# Substitutions in an antibody Fv against a DUF2268 protein

The target was the DUF2268 domain-containing putative Zn-dependent protease from Ruminococcus gnavus.

Target sequence: MIYKWPNEYTLSHLHVALAHETNHNVRFQFIKWKNDITLGEMIVNEGLAENFATFLYGEDKAGPWVTKTDIETLNEYIKPIIRDGLNVQGLENLNAYLYGDEMAALQNYPQVGLPYCSGYACGYHLIKHYLQKTGKNIVEATLLPAKEILDATEDFWNE

Starting heavy chain (HC) and light chain (LC), each numbered sequentially: VH: QVQLVESGGGVVQPGRSLRLSCASSGFTLSDYFMHWVRQPPGKGLEWVAFIGVGGRLKYYSDSVKGRFTISRDNSKNTVYLQMNSLRAEDTALYYCARAGRGPEGTNTLAYWGQGTLVTVSS VL: EIVLTQSPSSLSASVQDRVTITCRASQVIGNLLAWFQQKPGKAPKLLIYAADKLQSGVPSRFRGSGSGTDFTLTISSLQPEDFATYYCQQSRYFPYTFGGGTKVDIK

Backbone model:
């Protein structure tokens, strides 16, 4: 999803991009895509894929959609907005939550007040929190329903 | 019931400092973005400052940046505005406002206090 | 900084008139525009958020429309309690900004 539009990072880090997309392919063998997918399910999917890539290549290989978001903005601004939107459905409505308002505006999709790739940054940290909290590895987590991960990480949204 | 009560306004000379307080009740303050908005007598509204839920993320209007500091103490259910190097153009009724959550959206100014008047006069 | 230009700055109207107020943004702000009503001596009251969504407890005669840069607040049948000053406000970019206001007076 994030790798659909090539940029300087993706062209110079194809092995990381391939790892991210491989995680999606594996996951969708066990977790079926549905047309009414929620924001919560999408951020889990993207967070798993990015954590898999950084598991293989190191945390310093997280993409700019993660690294450009500072932790204060994530915890104090992005999380409250994403939390309120977890049950939003419709790909046009998810766009601003995932990619940020500027990208959504270019496509005439609704805006929600979010900066660059907020959903990807939030998903990465949500899954990182889940793995640290539960002791599970990324391979085990990739096979789990999004609901199980979201239910186990309610504390993530308060810090 | 949501309540926001501003206090600390008064008459001060230019160059002096003043600290405003906004006492909140009826909701969990740490769940909400908080703002200050001001209105000079007989004039329109001007947004002043924003503070994130944890108290570290802050934004200011250009007119007050470097002189004013927003802060919050979530354990005391209170938001503050420290106003330094006050100028005559800072004369206004200062409102505390809470953002919405859920259907109202977090980028709204959904609830307001009654305001506290600051007069900067030589 | 995003400048919001409201038109008209004031108007006179009679009860049951249809009233239309416009707000034009200096840059594209999508649908992140709100409308407020303010009566003398009172705090502003949120009427419309996200350009066209009615705040809880606000009468259905108030309607917001528009997106991008051009926005409209319409009062379909003006009531005595609607004589007030109205402000638009954008929340797409910090700093948040307000329009200059539109005063609606009794004719």
């Amino acid at each position: 999803m994030i790798y659909k539009w090539p940029n300087e990072y993706t062209l110079s880090h194809l092995h990381v991009a391939l790892a991210h997309e491989t995680n999606h392919n594996v996951r969708f063998q066990f977790i079926k895509w549905k047309n009414d997918i929620t924001l919560g399910e999408m951020i889990v999917n993207e967070g798993l894929a990015e954590n898999f890539a950084t598991f293989l290549y190191g945390e310093d290989k997280a993409g700019p959609w993660v690294t450009k978001t500072d932790i204060e903005t994530l915890n104090e601004y992005i999380k409250p907005i994403i939390r309120d939107g977890l049950n939003v459905q419709g790909l046009e409505n998810l766009n601003a939550y995932l990619y940020g308002d500027e990208m959504a505006a270019l496509q005439n999709y609704p805006q929600v007040g979010l900066p660059y790739c907020s959903g990807y940054a939030c998903g990465y940290h949500l899954i990182k929190h889940y793995l640290q909290k539960t002791g599970k590895n990324i391979v085990e987590a990739t096979l789990l329903p999004a609901k199980e991960i979201l239910d186990a990480t309610e504390d993530f949204w308060n810090e | 019931q949501v309540q926001l009560v501003e206090s600390g306004g008064g008459v001060v000379q230019p160059g002096r400092s003043l600290r405003l307080s906004c006492a909140s009740s009826g909701f969990t303050l740490s769940d909400y973005f908080m703002h200050w908005v001001r209105q000079p007598p007989g004039k329109g509204l001007e947004w002043v400052a924003f503070i994130g839920v944890g108290g570290r993320l802050k934004y200011y209007s250009d007119s007050v940046k470097g002189r004013f500091t927003i802060s919050r103490d979530n354990s005391k259910n209170t938001v503050y505005l420290q106003m330094n190097s006050l100028r005559a153009e800072d004369t206004a009724l200062y409102y505390c406002a809470r953002a919405g959550r859920g259907p109202e959206g977090t980028n709204t100014l959904a609830y307001w206090g009654q305001g506290t008047l600051v007069t900067v006069s030589s | 900084e995003i400048v919001l230009t409201q038109s008209p700055s004031s108007l006179s109207a009679s009860v049951q008139d249809r009233v239309t107020i416009t707000c034009r943004a200096s840059q594209v702000i999508g649908n992140l525009l709100a409308w407020f009503q303010q009566k003398p001596g009172k705090a502003p009251k949120l009427l419309i958020y996200a350009a066209d969504k009615l705040q809880s407890g606000v009468p259905s005669r108030f309607r917001g429309s528009g997106s991008g840069t051009d926005f409209t607040l319409t009062i379909s049948s003006l009531q005595p309690e609607d004589f007030a000053t109205y402000y638009c406000q954008q929340s797409r970019y910090f700093p948040y900004t307000f329009g200059g206001g539109t005063k609606v007076d009794i004719k």

Every structure and outcome here was a computed prediction, not a laboratory measurement.

## Trial 1

G to N at HC position 55 and R to A at LC position 92 made for a better predicted binder. HC N55 kept the backbone hydrogen bond to target E76. LC A92 gave up contact with target D101, while the LC G30 backbone gained a bond to target Q111. Neither substitution could be credited alone. This variant became the template, the design that later trials built on.

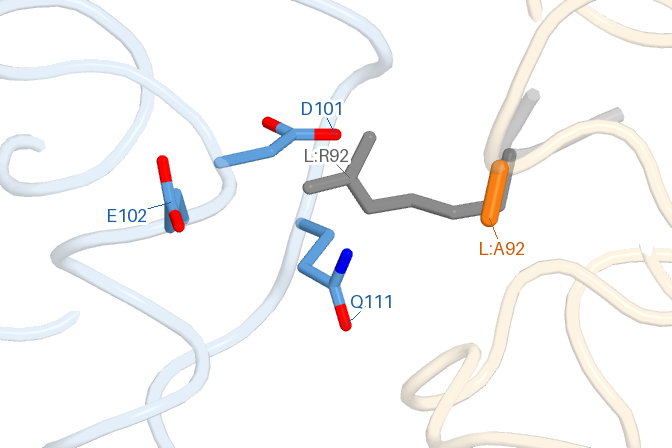
R to A at LC position 92 near target D101, E102 and Q111, with the old side chain gray, the new orange and target residues blue. The close-ups each come from a single predicted structure, whose polar contacts are dashed; the discussion ignores those that don't recur across predictions.

## Trial 2

With HC substitutions F to I at position 33, G to N at 52, L to I at 57 and G to D at 102, much predicted affinity was lost. No reliable pose emerged. HC F33 had rested against target Y77, P80 and I81, and the HC G102 backbone had bonded to target D84, so disturbing either could have contributed.

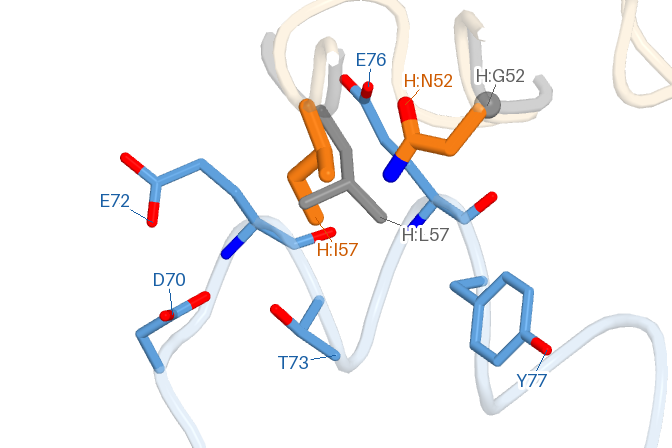
HC L to I at 57 and G to N at 52, overlaid on the template pose near target T73, E76 and Y77.

## Trial 3

For the variant with G to K at HC position 54 and R to S at 56, predicted affinity held steady. HC K54 reached target E76 and the N158 backbone. HC S56 traded arginine's packing for a side-chain hydrogen bond to target E76, while HC N55 lost its bond there. Gains and losses apparently cancelled, and the template stayed.

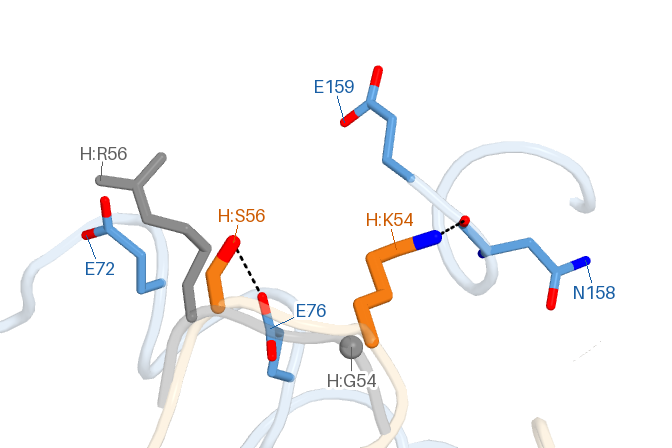
HC G to K at 54 and R to S at 56, near target E72, E76 and N158.

## Trial 4

G to K at HC position 54 and E to Y at 104 left predicted binding about equal. Unlike the glutamate, HC Y104 lay against target P110 and V112, and HC K54 again reached target N158. HC N55, R56 and R101 each lost a contact, perhaps offsetting this. Neither substitution was kept.

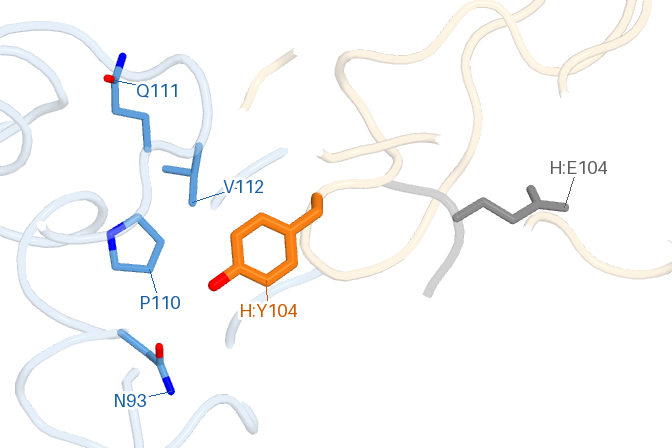
HC E to Y at 104 near target P110 and V112, with the template overlaid on the new pose.

## Trial 5

Against the template, a variant with HC F to L at position 50, V to H at 53, R to H at 101 and T to Y at 106 ranked far lower for predicted binding. It could not be placed confidently. The original residues had together covered target E76, Y77, P80, I81 and D84, so several helix contacts were probably disrupted at once.

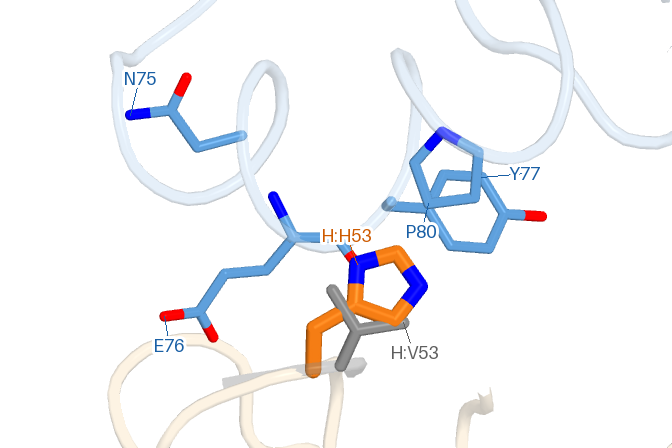
HC V to H at 53, overlaid on the template pose near target E76 and P80.

## Trial 6

E to Y at HC position 104 and A to K at LC position 92 made for a better predicted binder and a new template. Neither old residue had made steady contact. HC Y104 packed against target P110 and V112, and its backbone bonded to target Y97. LC K92 hydrogen-bonded to target Q111. A ring plausibly suited that nonpolar patch better than a carboxylate, although tyrosine had brought no net gain in trial 4.

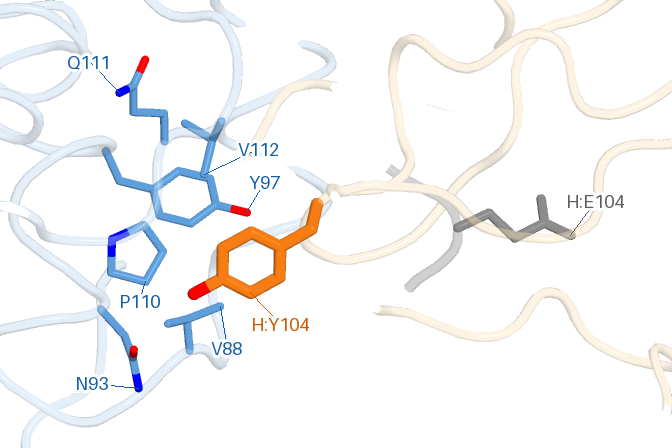
HC E to Y at 104 near target Y97, P110 and V112, with the previous template overlaid on the new pose.

## Trial 7

With G to K at HC position 54 and N to G at 55, predicted affinity was neither gained nor lost, and the template stood. HC K54 added contacts with target E76, N158 and E159, but HC R56 lost a salt bridge to target E72. HC position 55 bonded to target E76 through its backbone, which glycine could also supply.

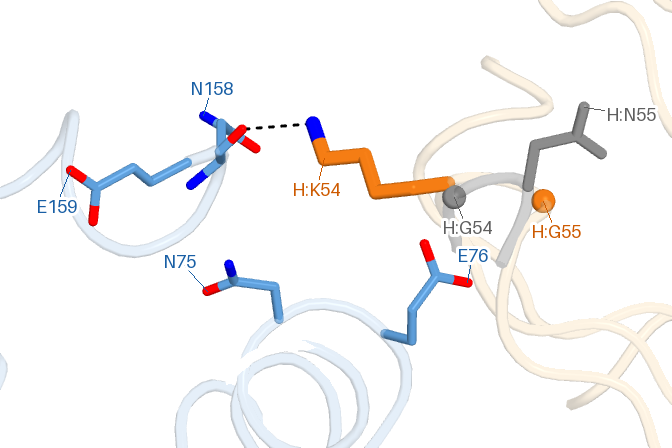
HC G to K at 54 and N to G at 55, near target E76, N158 and E159.

## Trial 8

For the variant with HC G to K at position 54, R to S at 56 and G to L at 105, plus LC Y to G at 93, predicted affinity improved. All four entered the template. HC K54 bonded to the target N158 backbone, HC S56 to target E76, and HC N107 to the target V112 backbone.

Lysine and a hydroxyl donor suited the acidic surroundings, yet that pair had been neutral in trial 3. HC L105 and LC G93 made no steady contact, so they may have helped indirectly through loop shape.

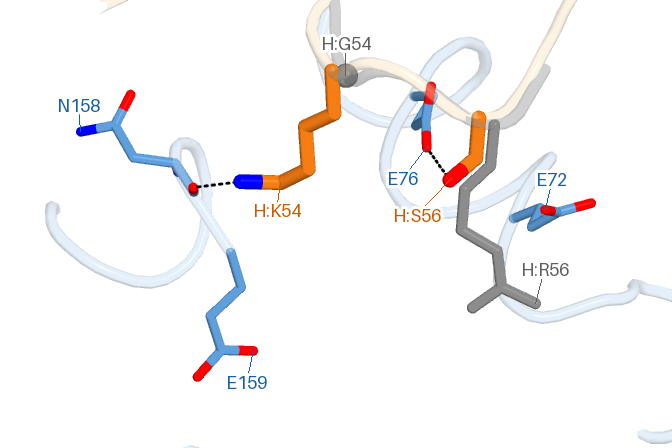
HC G to K at 54 and R to S at 56, near target E72, E76, N158 and E159.

## Trial 9

K to N at HC position 54 and R to Q at 101 left a far weaker predicted binder, with no dependable pose. Both removed positive charges facing acidic residues. Earlier templates had managed without HC K54, so losing the salt bridge from HC R101 to target D84 was the likelier cause.

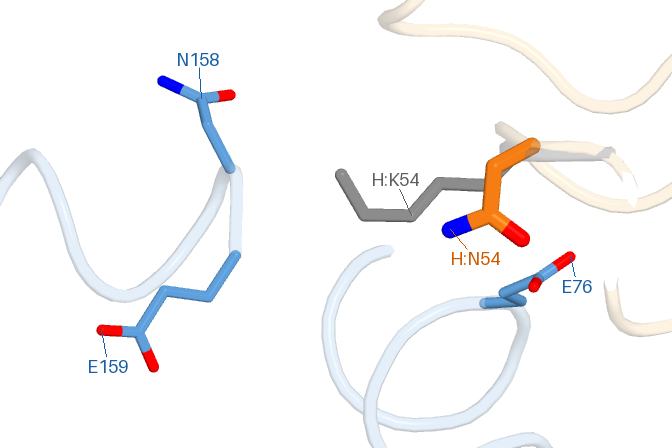
HC K to N at 54, overlaid on the template pose near target E76, N158 and E159.

## Trial 10

Compared with the template, F to I at HC position 33 with V to N at 53 ranked lower for predicted binding. HC I33 lost the ring's close fit against target Y77, P80 and I81. HC N53 lost valine's packing and its backbone bond to target E76. This helical surface seemed to need well-fitted nonpolar groups.

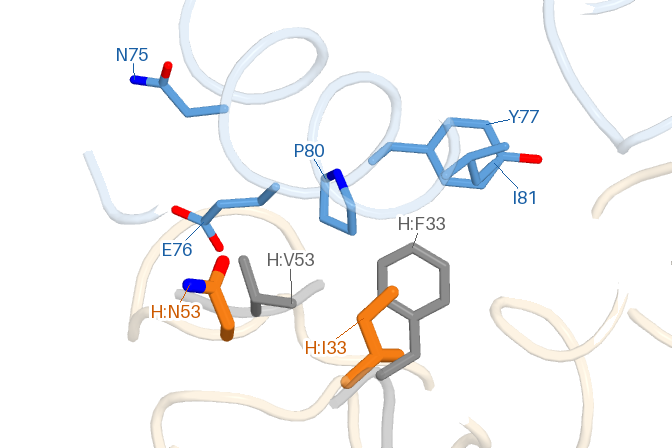
HC F to I at 33 and V to N at 53, near target E76, Y77, P80 and I81.

## Trial 11

HC K to G at position 54, N to G at 55 and Y to L at 104, with LC K to R at 92, made for essentially unchanged predicted binding. The HC K54 contacts disappeared, but the HC G55 backbone bonded to target E76. HC L104 still touched target V112, and LC R92 still bonded to target Q111, suggesting that similar chemistry sufficed. The template was retained.

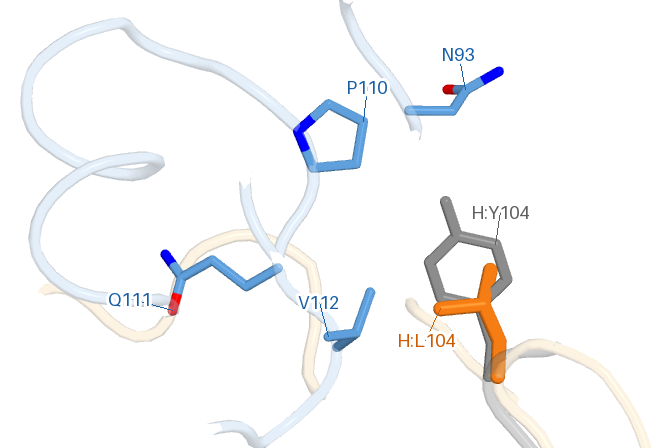
HC Y to L at 104, near target P110 and V112.

## Trial 12

After HC substitutions F to W at position 33, G to W at 52, P to V at 103 and T to V at 106, predicted affinity fell sharply. No convincing pose remained. Two tryptophans may have crowded the interface, and valine lacked the hydroxyl with which HC T106 had bonded to target D84.

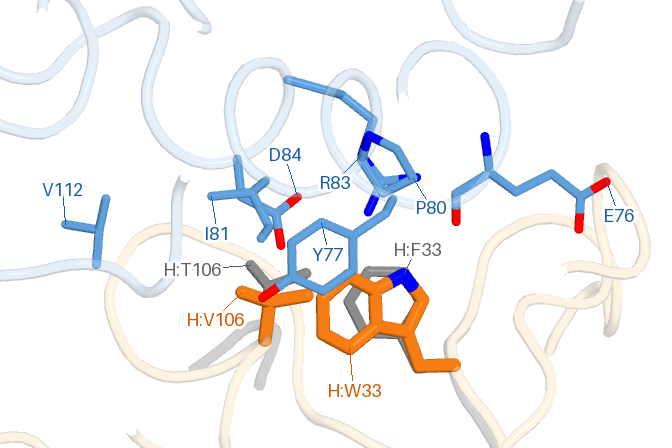
HC F to W at 33 and T to V at 106, overlaid on the template pose near target Y77, P80, I81 and D84.

## Trial 13

For the variant with HC F to Y at position 33 and Y to R at 104, plus LC G to T at 30 and L to I at 32, predicted affinity declined steeply. HC Y33 and LC T30 gained hydrogen bonds, but HC Y33 lost target I81, HC R104 lost target P110 and V112, and LC I32 only grazed the surface. New polar bonds apparently could not replace nonpolar packing.

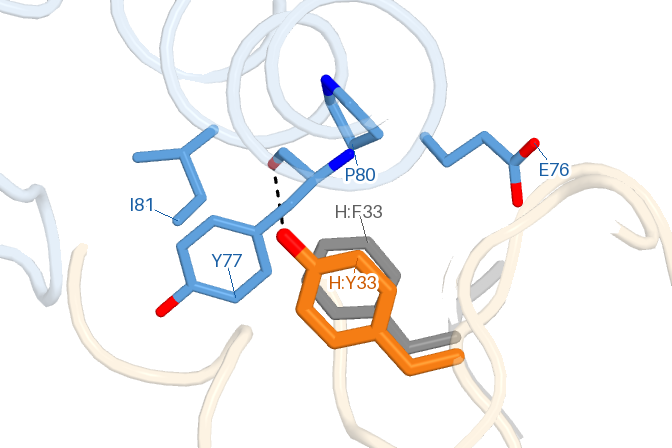
HC F to Y at 33, near target Y77, P80 and I81.

## Trial 14

HC G to R at position 100, Y to L at 104 and T to K at 106, with LC L to I at 32, left a much weaker predicted binder. HC R100 found no steady partner, HC K106 lost threonine's hold on target P80, I81 and D84, and HC G102 lost its bond to target D84. HC L104 had been tolerated in trial 11, casting suspicion on the other substitutions.

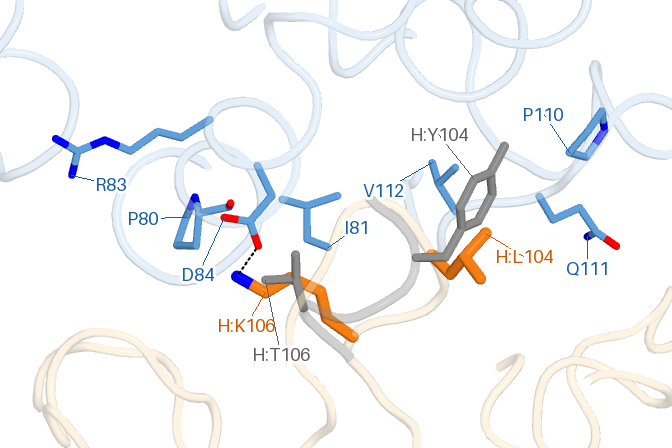
HC T to K at 106 and Y to L at 104, near target I81, D84 and V112.

## Trial 15

Benchmarked against the template, G to T at HC position 52 with R to P at 101 ranked lower for predicted binding. HC T52 gained a bond to target E76, but neighboring HC V53, K54 and S56 each lost a hydrogen bond, suggesting a displaced loop. Uncharged HC P101 could not form the salt bridge to target D84.

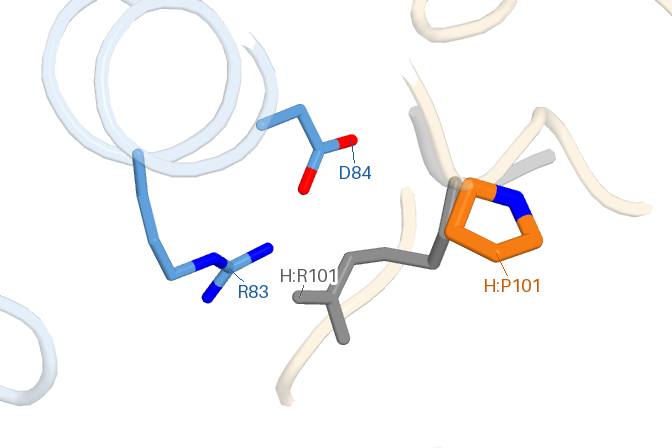
HC R to P at 101, near target R83 and D84.

## Trial 16

G to Q at LC position 30 and L to S at 32 made for a worse predicted binder. LC Q30 gained contact with target A105 and Q111, but small, polar LC S32 lost leucine's packing against target Q111 and V112. That loss probably outweighed the gain.

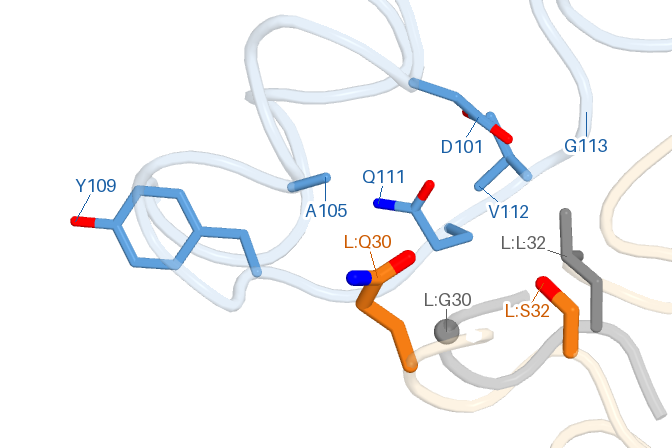
LC G to Q at 30 and L to S at 32, near target A105, Q111 and V112.

## Trial 17

With HC F to V at position 50, R to F at 101 and N to R at 107, plus LC N to Q at 31, much predicted affinity was lost. HC V50 no longer reached target Y77, and HC F101 touched target D84 without a salt bridge. HC R107 gained a bond to target Y77, but bonds to the target Q111 and V112 backbones disappeared. Any of these losses could have mattered.

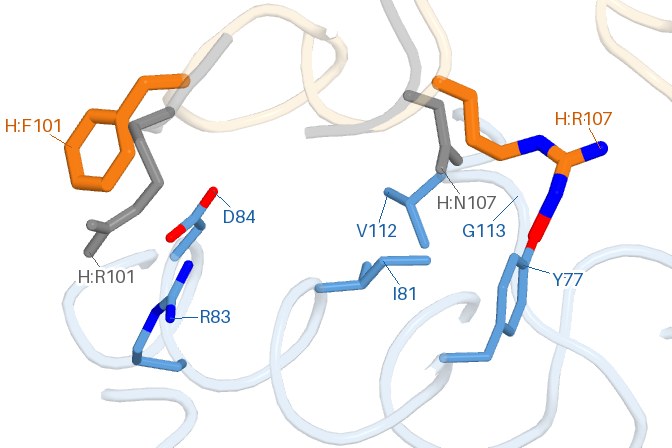
HC N to R at 107 and R to F at 101, near target Y77, D84 and V112.

## The final design and what the target wanted

The best design came from trial 8, and its predicted binding was far better than that of the starting design. It carried the new residues HC K54, N55, S56, Y104 and L105, and LC K92 and G93.

Final sequences: VH: QVQLVESGGGVVQPGRSLRLSCASSGFTLSDYFMHWVRQPPGKGLEWVAFIGVKNSLKYYSDSVKGRFTISRDNSKNTVYLQMNSLRAEDTALYYCARAGRGPYLTNTLAYWGQGTLVTVSS VL: EIVLTQSPSSLSASVQDRVTITCRASQVIGNLLAWFQQKPGKAPKLLIYAADKLQSGVPSRFRGSGSGTDFTLTISSLQPEDFATYYCQQSKGFPYTFGGGTKVDIK

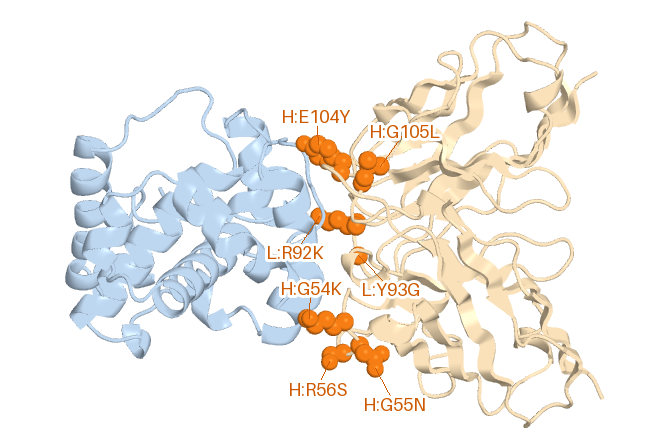
The final complex, with the target pale blue, the binder pale orange and side chains that differ from the start as orange spheres.

Against the helical target residues Y77, P80 and I81, the predictions favored fitted nonpolar side chains: phenylalanines at HC 33 and 50, and valine at HC 53. Around target D84, they favored the charge of HC R101, the backbone of HC G102 and the small, hydroxyl-bearing HC T106. Target E76 took backbone hydrogen bonds from the HC 53 to 57 loop, where positions 54 to 56 tolerated alternatives.

On the target loop from P110 to V112, the predictions favored tyrosine or leucine at HC 104, leucine at LC 32, hydrogen-bonding asparagines at HC 107 and LC 31, and a long donor such as lysine or arginine at LC 92.

They disfavored variants that replaced HC F33, R101, T106 or LC L32, or added a side chain at HC G52. Because substitutions always came in groups, these preferences remained inferences, but new hydrogen bonds repeatedly failed to compensate for lost central packing or the lost salt bridge to target D84.